User: The target is a cold-shock domain-containing protein from Rhodobacterales.

Target sequence: MVQTAQDVKTGHVLWYDASRGYGFIRQADTGVDVFLPKDALDAFGISGVPSGAEIDYSAYEGVNSSKVASIRKLTGRQMLS

Starting minibinder: NNNNSLSFSPEEYLDMLEDLQEKIDSLVAKAEAGVKGAGRKALIHASHAKTLINMVYDDGEPTKEQRKAIKILRKSIRRGERAAKAQQ

Computed backbone of the complex, before any changes:
Amino acid sequence: MVQTAQDVKTGHVLWYDASRGYGFIRQADTGVDVFLPKDALDAFGISGVPSGAEIDYSAYEGVNSSKVASIRKLTGRQMLS
Amino acid sequence: NNNNSLSFSPEEYLDMLEDLQEKIDSLVAKAEAGVKGAGRKALIHASHAKTLINMVYDDGEPTKEQRKAIKILRKSIRRGERAAKAQQ
């Protein structure tokens, strides 16, 4: 049986709307955009992330969608350009 | 209730569908008024709206209200794609 990959992936935040509790990130390797739920931020202990922030994360891969499951590392708050 | 990101209520999905529709329509109006870059932003949000629609279907069958919202959102997606093309 092949298990779902639990690999740490890298990407950057495209946008996050804290008032609505969701946003999207872009995976660096594939250019695929991945849903970023408030729950992932809550579990990491933050209430928002700026656009352009670099993010290490794991994802749940659906049939036709991907969602951030957990944030492993968040860096580059000063890398917005 | 504390399940990870895969357990959105139908109402939460409906709110996000409507929010993206409003975001796209606003950017399309700006693009049609000649605001530079608005078409590109509308295209980005159009792509995210497609992902959100896929999430609704992956999570189960959409409700009647969600199906109606998805139909309207698909029209906004097409307008966003056209607005981006027109601003090239």

All structures and binding effects here are predictions from computer models, not measurements.

Binder Leu20, in helix 1, packs against target Trp15. Is the L20E candidate a downgrade from the starting design?

Reply: Yes, a predicted downgrade. Glu20 hydrogen-bonds to target Tyr22 instead, and binder Lys23 loses its salt bridge to Asp17. A charged group probably covers the tryptophan ring less well than leucine.

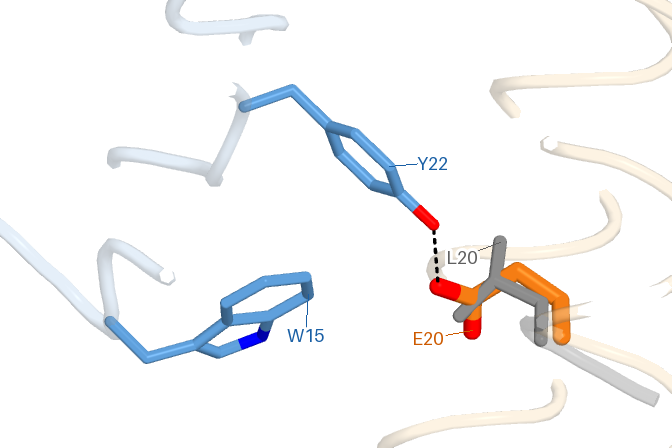
L20E beside target Trp15 and Tyr22, with the old side chain gray, the new one orange and target residues blue. Throughout, dashed lines are the polar contacts of just the one model drawn; a bond that most other predictions lack is treated as absent in the text.

User: Binder Lys23 forms that salt bridge to target Asp17. K23H: keep or toss?

Reply: Toss; predicted binding worsens sharply. His23 rests against target Arg20, and binder Leu20 leaves Trp15. Shorter and mostly uncharged, histidine probably cannot serve as the aspartate's partner.

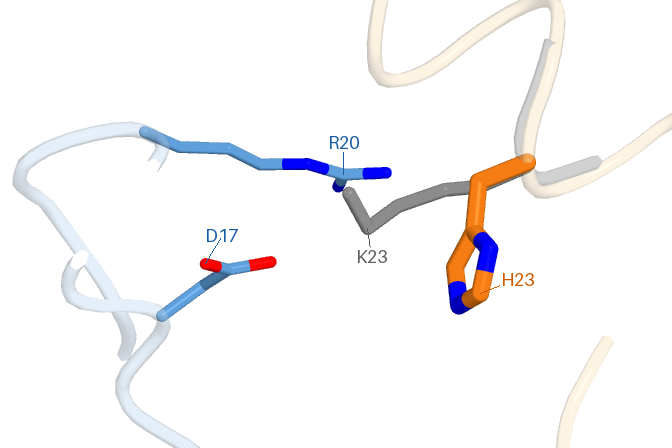
K23H with target Asp17 and Arg20.

User: Binder Asp58, in helix 2, hydrogen-bonds to target Ser65 and the Asn64 backbone. Would D58S compromise the hold?

Reply: Unlikely; the predicted hold stays about the same. Ser58 only grazes Ser65, suggesting that the aspartate's bonds add little. The starting design stays.

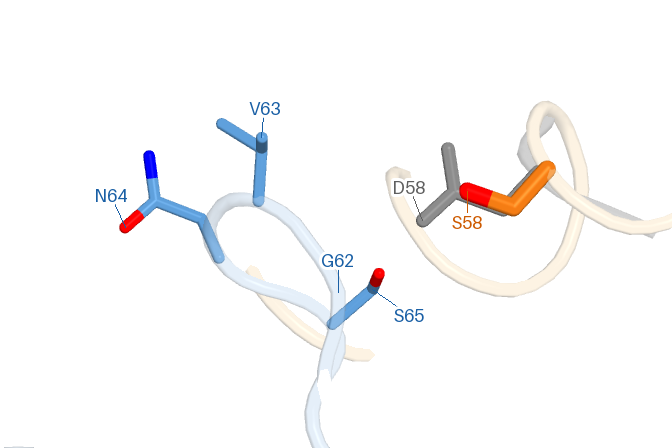
D58S beside target Gly62 through Ser65.

User: Binder Met16 lies against target Tyr22 and Phe35. Binder Asp19, near Asp17, salt-bridges to Arg20 and hydrogen-bonds to Tyr22. Is M16Q+D19E a downgrade?

Reply: Yes, a large one in the predictions. Gln16 retains only Tyr22, Glu19 retains only the salt bridge, and binder Lys23 separates from Asp17. Reduced cover of the aromatic rings may contribute, but neither substitution is isolated.

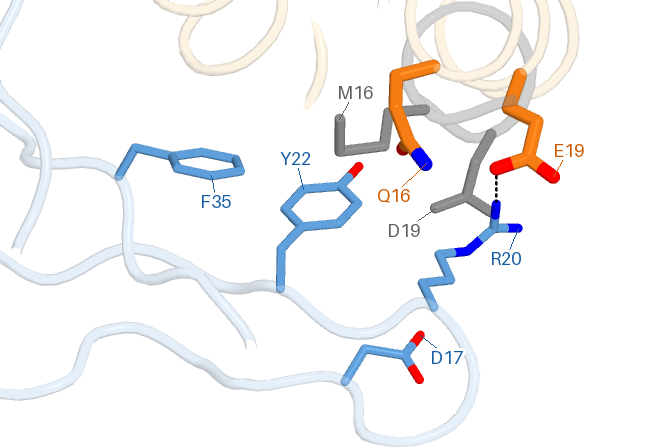
M16Q+D19E with target Asp17, Arg20, Tyr22 and Phe35.

User: Binder Leu6, in a loop, touches target Tyr60 and Lys67, while Ala84 in helix 3 has no lasting contact. L6D+A84V: keep or toss?

Reply: Toss; computed binding worsens. Neither new residue stays in touch with the target. Losing leucine's nonpolar packing is a plausible cause, though Val84 could contribute.

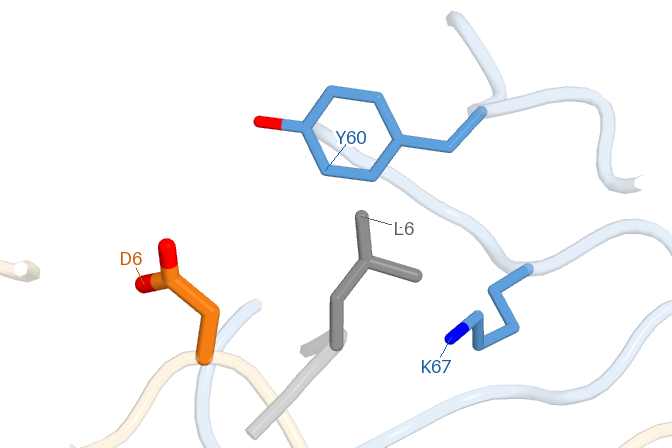
L6D with target Tyr60 and Lys67.

User: Binder Tyr13 just brushes target Lys67. Would Y13W compromise the hold?

Reply: Yes, the modelled hold weakens. Trp13 skims target Phe35, and binder Phe8 gains Pro37, but Leu6 loses Tyr60. The larger ring may disturb the binder's loop, though these small shifts explain little.

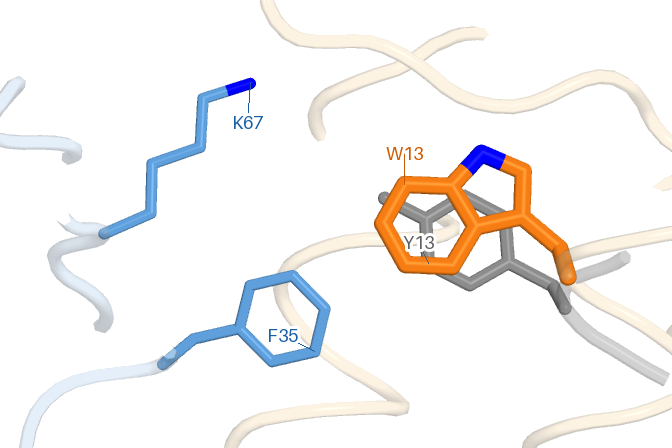
Y13W with target Phe35 and Lys67.

User: Binder Asp58 bonds to target Asn64 and Ser65, and Arg79 in helix 3 makes no steady contact. Should D58E+R79K count as a downgrade?

Reply: No, a predicted upgrade, and both substitutions enter the best design so far. Glu58 makes the same hydrogen bonds, while Lys79 stays off the target. Binder Leu6 gains Phe35 and Thr51 gains Ser65. Glutamate's extra reach may let the binder settle better, but the credit cannot be divided.

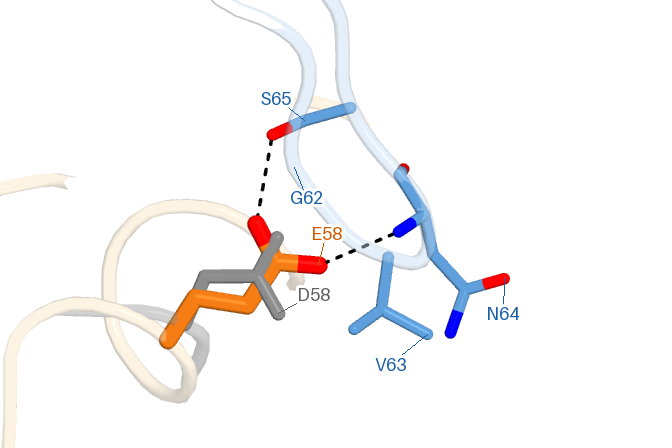
D58E beside target Gly62 through Ser65.

User: Binder Glu58 now holds target Ser65 and the Asn64 backbone. E58F: keep or toss?

Reply: Toss; predicted binding falls steeply. Phe58 leans on target Gly62, and binder Leu6 loses Phe35, Pro37 and Tyr60. Since serine also gives up the hydrogen bonds without penalty, the likelier problem is a bulky ring against this polar loop.

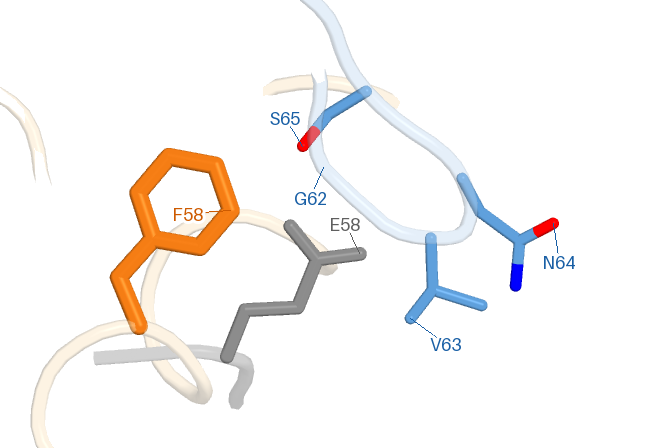
E58F beside target Gly62 through Ser65.

User: Binder Phe8 rests on target Phe35, and binder Asn54 touches Asn64 and hydrogen-bonds to its backbone. Would F8M+N54D compromise the hold?

Reply: Unlikely; the computed hold is essentially unchanged, and the pair is not adopted. Met8 still covers Phe35, and Asp54 touches Asn64 without the bond. Position 8 may simply need nonpolar bulk.

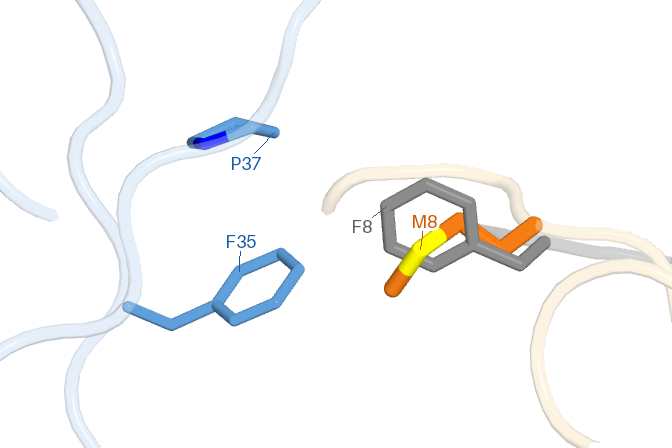
F8M with target Phe35 and Pro37.

User: Binder Leu6 now touches target Phe35, Pro37, Tyr60 and Lys67, while Met16 covers Tyr22 and Phe35. Is L6F+M16H a downgrade?

Reply: Yes, a predicted downgrade. Phe6 trades Phe35 and Pro37 for Val68 and Ala69. His16 keeps methionine's partners but is more polar. Either the shifted packing or that polarity could be responsible.

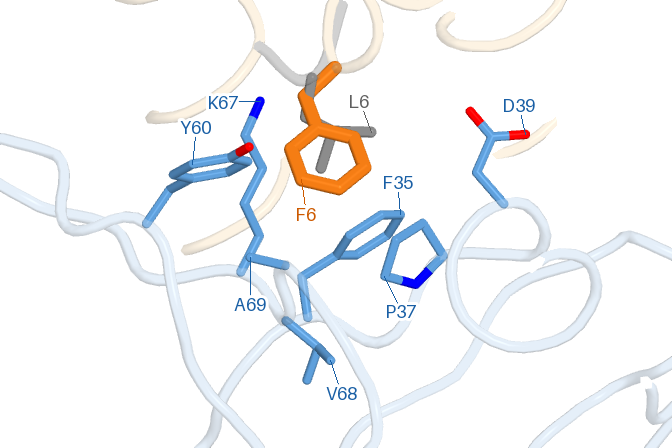
L6F with target Phe35, Pro37, Tyr60, Lys67, Val68 and Ala69.

User: Binder Leu6 has those same partners, and Met55 packs against target Phe35 and Lys67. L6F+M55I: keep or toss?

Reply: Either; predicted binding is about the same, so the best design so far stands. Phe6 keeps leucine's contacts and adds Asp39, and Ile55 keeps methionine's. Binder Ser7 bonds to Asp39, but Met16 loses Phe35. Phenylalanine can apparently fit, which casts some suspicion on His16 in the previous candidate.

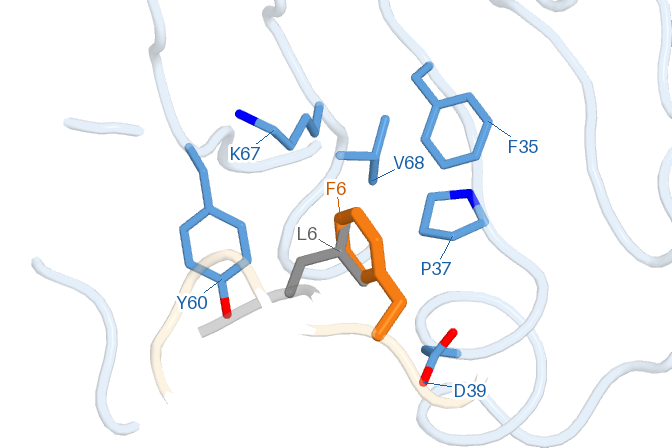
L6F with target Phe35, Pro37, Asp39, Tyr60 and Lys67.

User: Binder Met16 covers target Tyr22 and Phe35, and Asp19 bonds to Arg20 and Tyr22. Would M16Y+D19Y compromise the hold?

Reply: Yes, severely in the model, and the binder docks differently. Tyr16 meets target Phe24, Phe35 and Ser66, while Tyr19 meets Trp15, Phe24 and Asp33. The added rings probably do not fit the original arrangement.

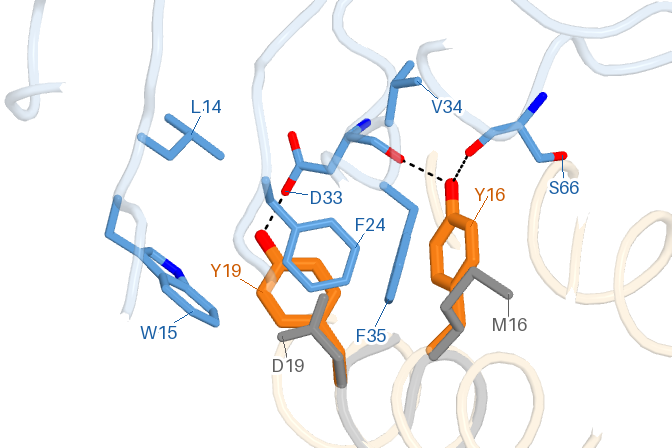
M16Y+D19Y with target Trp15, Phe24, Asp33, Phe35 and Ser66, the old binder overlaid on the new pose.

User: Binder His45, in helix 2, sits against target Trp15. Is H45P a downgrade?

Reply: Yes, a large predicted one. Pro45 makes no lasting contact, and binder Leu20 also leaves Trp15. Proline lacks the backbone hydrogen that helices use for bonding, so it may distort this stretch as well as uncover the tryptophan.

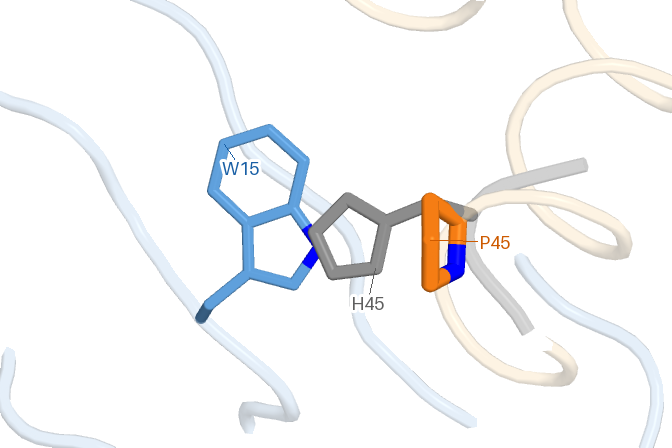
H45P with target Trp15.

User: Again, binder Met16 touches target Tyr22 and Phe35, and Asp19 bonds to Arg20 and Tyr22. M16I+D19Y: keep or toss?

Reply: Toss; modelled binding is far worse. Ile16 misses Phe35, as does binder Leu6. Tyr19 hydrogen-bonds to Asp17 and lies against Arg20 and Tyr22, but cannot form a salt bridge. Both the shorter reach and the missing charge may matter.

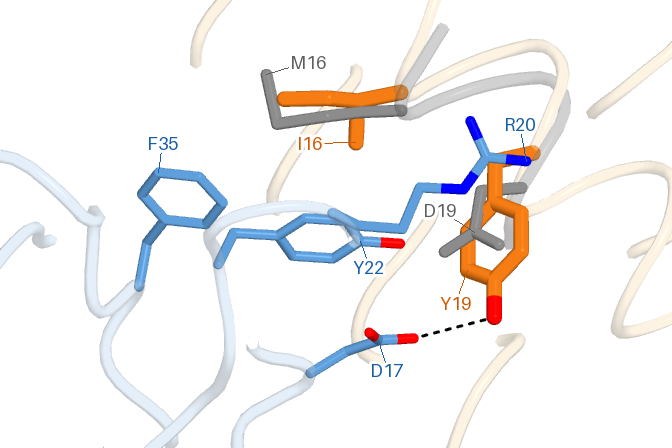
M16I+D19Y with target Asp17, Arg20, Tyr22 and Phe35.

User: Binder His48 packs against target Trp15, Phe24 and Asp33, hydrogen-bonding to Trp15 and Asp33. Would H48S compromise the hold?

Reply: Unlikely; the hold is predicted to tighten, making this the best design so far. Ser48 keeps both hydrogen bonds and adds one from its backbone to Asp33. Binder Ile44 reaches Leu14, and Ser47 bonds to Arg26 and Asp33. The smaller side chain probably lets helix 2 nestle closer.

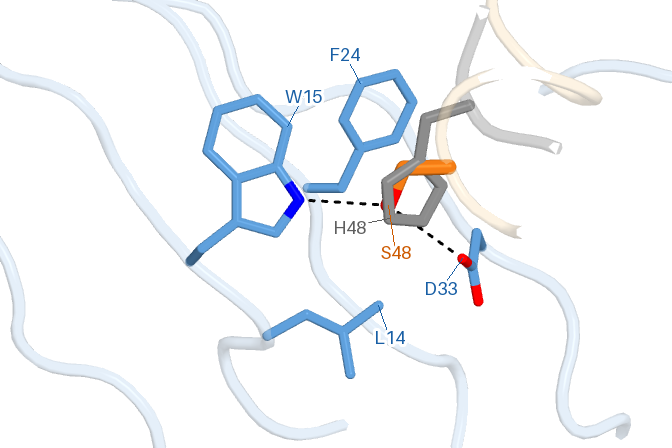
H48S with target Leu14, Trp15, Phe24 and Asp33.

User: Binder Asp19 bonds to target Arg20 and Tyr22, while Leu52 scarcely reaches Phe24. Is D19Y+L52Y a downgrade?

Reply: Yes, a steep one by prediction. Tyr52 packs against Phe24 and Phe35. Tyr19 spreads over Trp15, Arg20 and Tyr22 and bonds to Asp17, while binder Lys23 loses Trp15 and Asp17. The salt bridges from positions 19 and 23 are gone. Tyr19 recurs in poor candidates, so it is suspect, though it never appears alone.

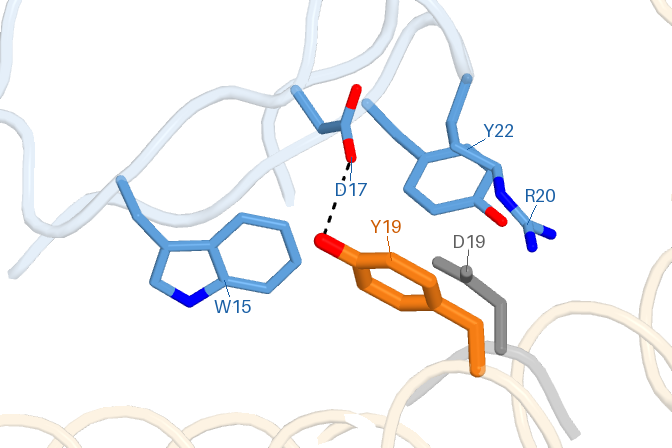
D19Y with target Trp15, Asp17, Arg20 and Tyr22.

User: Binder Lys23 touches target Trp15 and salt-bridges to Asp17, close to the like-charged Arg20. K23R: keep or toss?

Reply: Either; predicted binding hardly moves, and lysine stays. Arg23 loses Trp15 but keeps the salt bridge. Set against histidine's result, this suggests that a long, positive side chain is what counts.

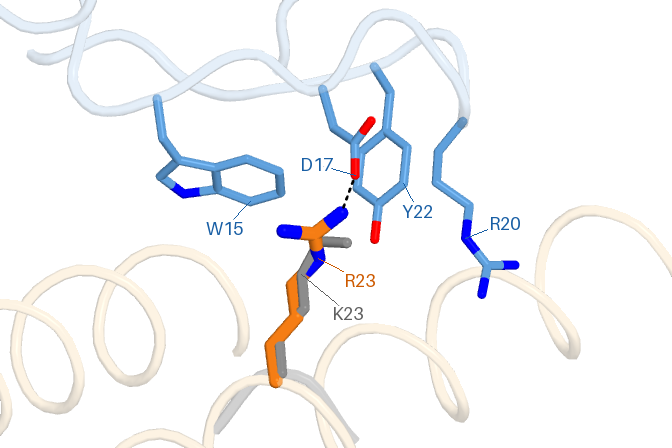
K23R with target Trp15, Asp17, Arg20 and Tyr22.

User: Binder Leu52 only grazes target Phe24. Would L52F compromise the hold?

Reply: Unlikely; the modelled hold is much the same, and leucine stays. Phe52 packs against Phe24 and Phe35, but binder Asp59 loses its salt bridge to Lys67, perhaps cancelling the gain. A ring fits here, further implicating Tyr19 in D19Y+L52Y, although tyrosine's hydroxyl could matter too.

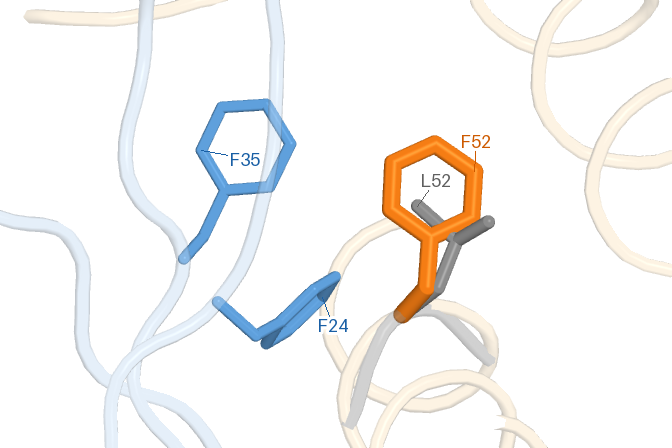
L52F with target Phe24 and Phe35.

User: Binder Ser48 hydrogen-bonds to target Trp15 and Asp33 and touches Phe24. Is S48K a downgrade?

Reply: Yes, a large predicted downgrade. Lys48 lies against Leu14, Trp15 and Phe24 without those bonds, and it forms no salt bridge to Asp33. Binder Ile44 loses Leu14, and Lys23 loses packing on Trp15 and Asp17. The long, charged chain probably crowds a snug polar spot.

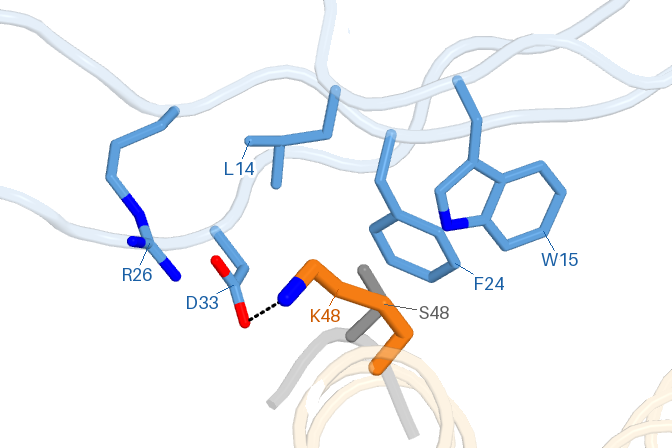
S48K with target Leu14, Trp15, Phe24, Arg26 and Asp33.

User: Which design is best overall, and what does this target want?

Reply: The best carries H48S+D58E+R79K. Its predicted binding is far better than the start's, with a confidently modelled interface.

Final sequence: NNNNSLSFSPEEYLDMLEDLQEKIDSLVAKAEAGVKGAGRKALIHASSAKTLINMVYEDGEPTKEQRKAIKILRKSIRKGERAAKAQQ

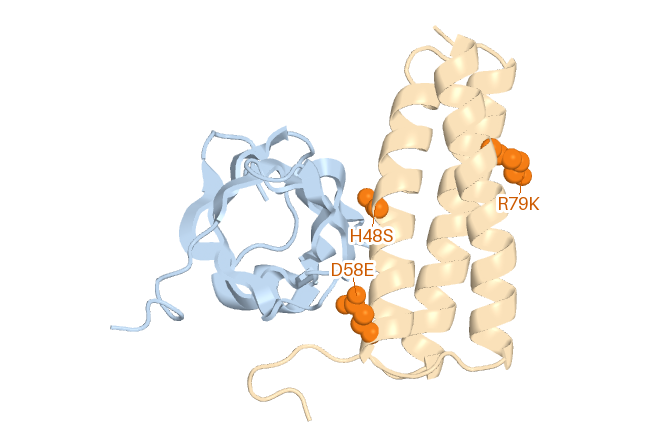
The final complex, with the target pale blue, the binder pale orange and side chains that differ from the start as orange spheres.

The predictions favor covering the target's exposed aromatic rings: binder Leu20 and His45 on Trp15, Met16 on Tyr22 and Phe35, and nonpolar residues at 6, 8 and 55 around Phe35, with Leu6 also reaching Tyr60. Those last three positions appear to accept similar nonpolar side chains.

Around that patch, they favor a long positive residue at binder position 23 for target Asp17, and probably aspartate at 19 for Arg20 and Tyr22. Position 48 does best with a small hydrogen-bonding serine, which accompanies bonds from Ser47 to target Arg26 and Asp33. Glutamate at 58 suits the target's Asn64 and Ser65 loop, though its gain comes paired with R79K.

The predictions disfavor negative charge at binder position 20 and probably 6, histidine at 23, proline at 45, lysine at 48, and large rings in the form of Trp13, Phe58 and probably Tyr19. Every candidate replacing Met16 also fares worse, though always with a second substitution. Extra contacts alone, as with Phe52, need not improve predicted binding.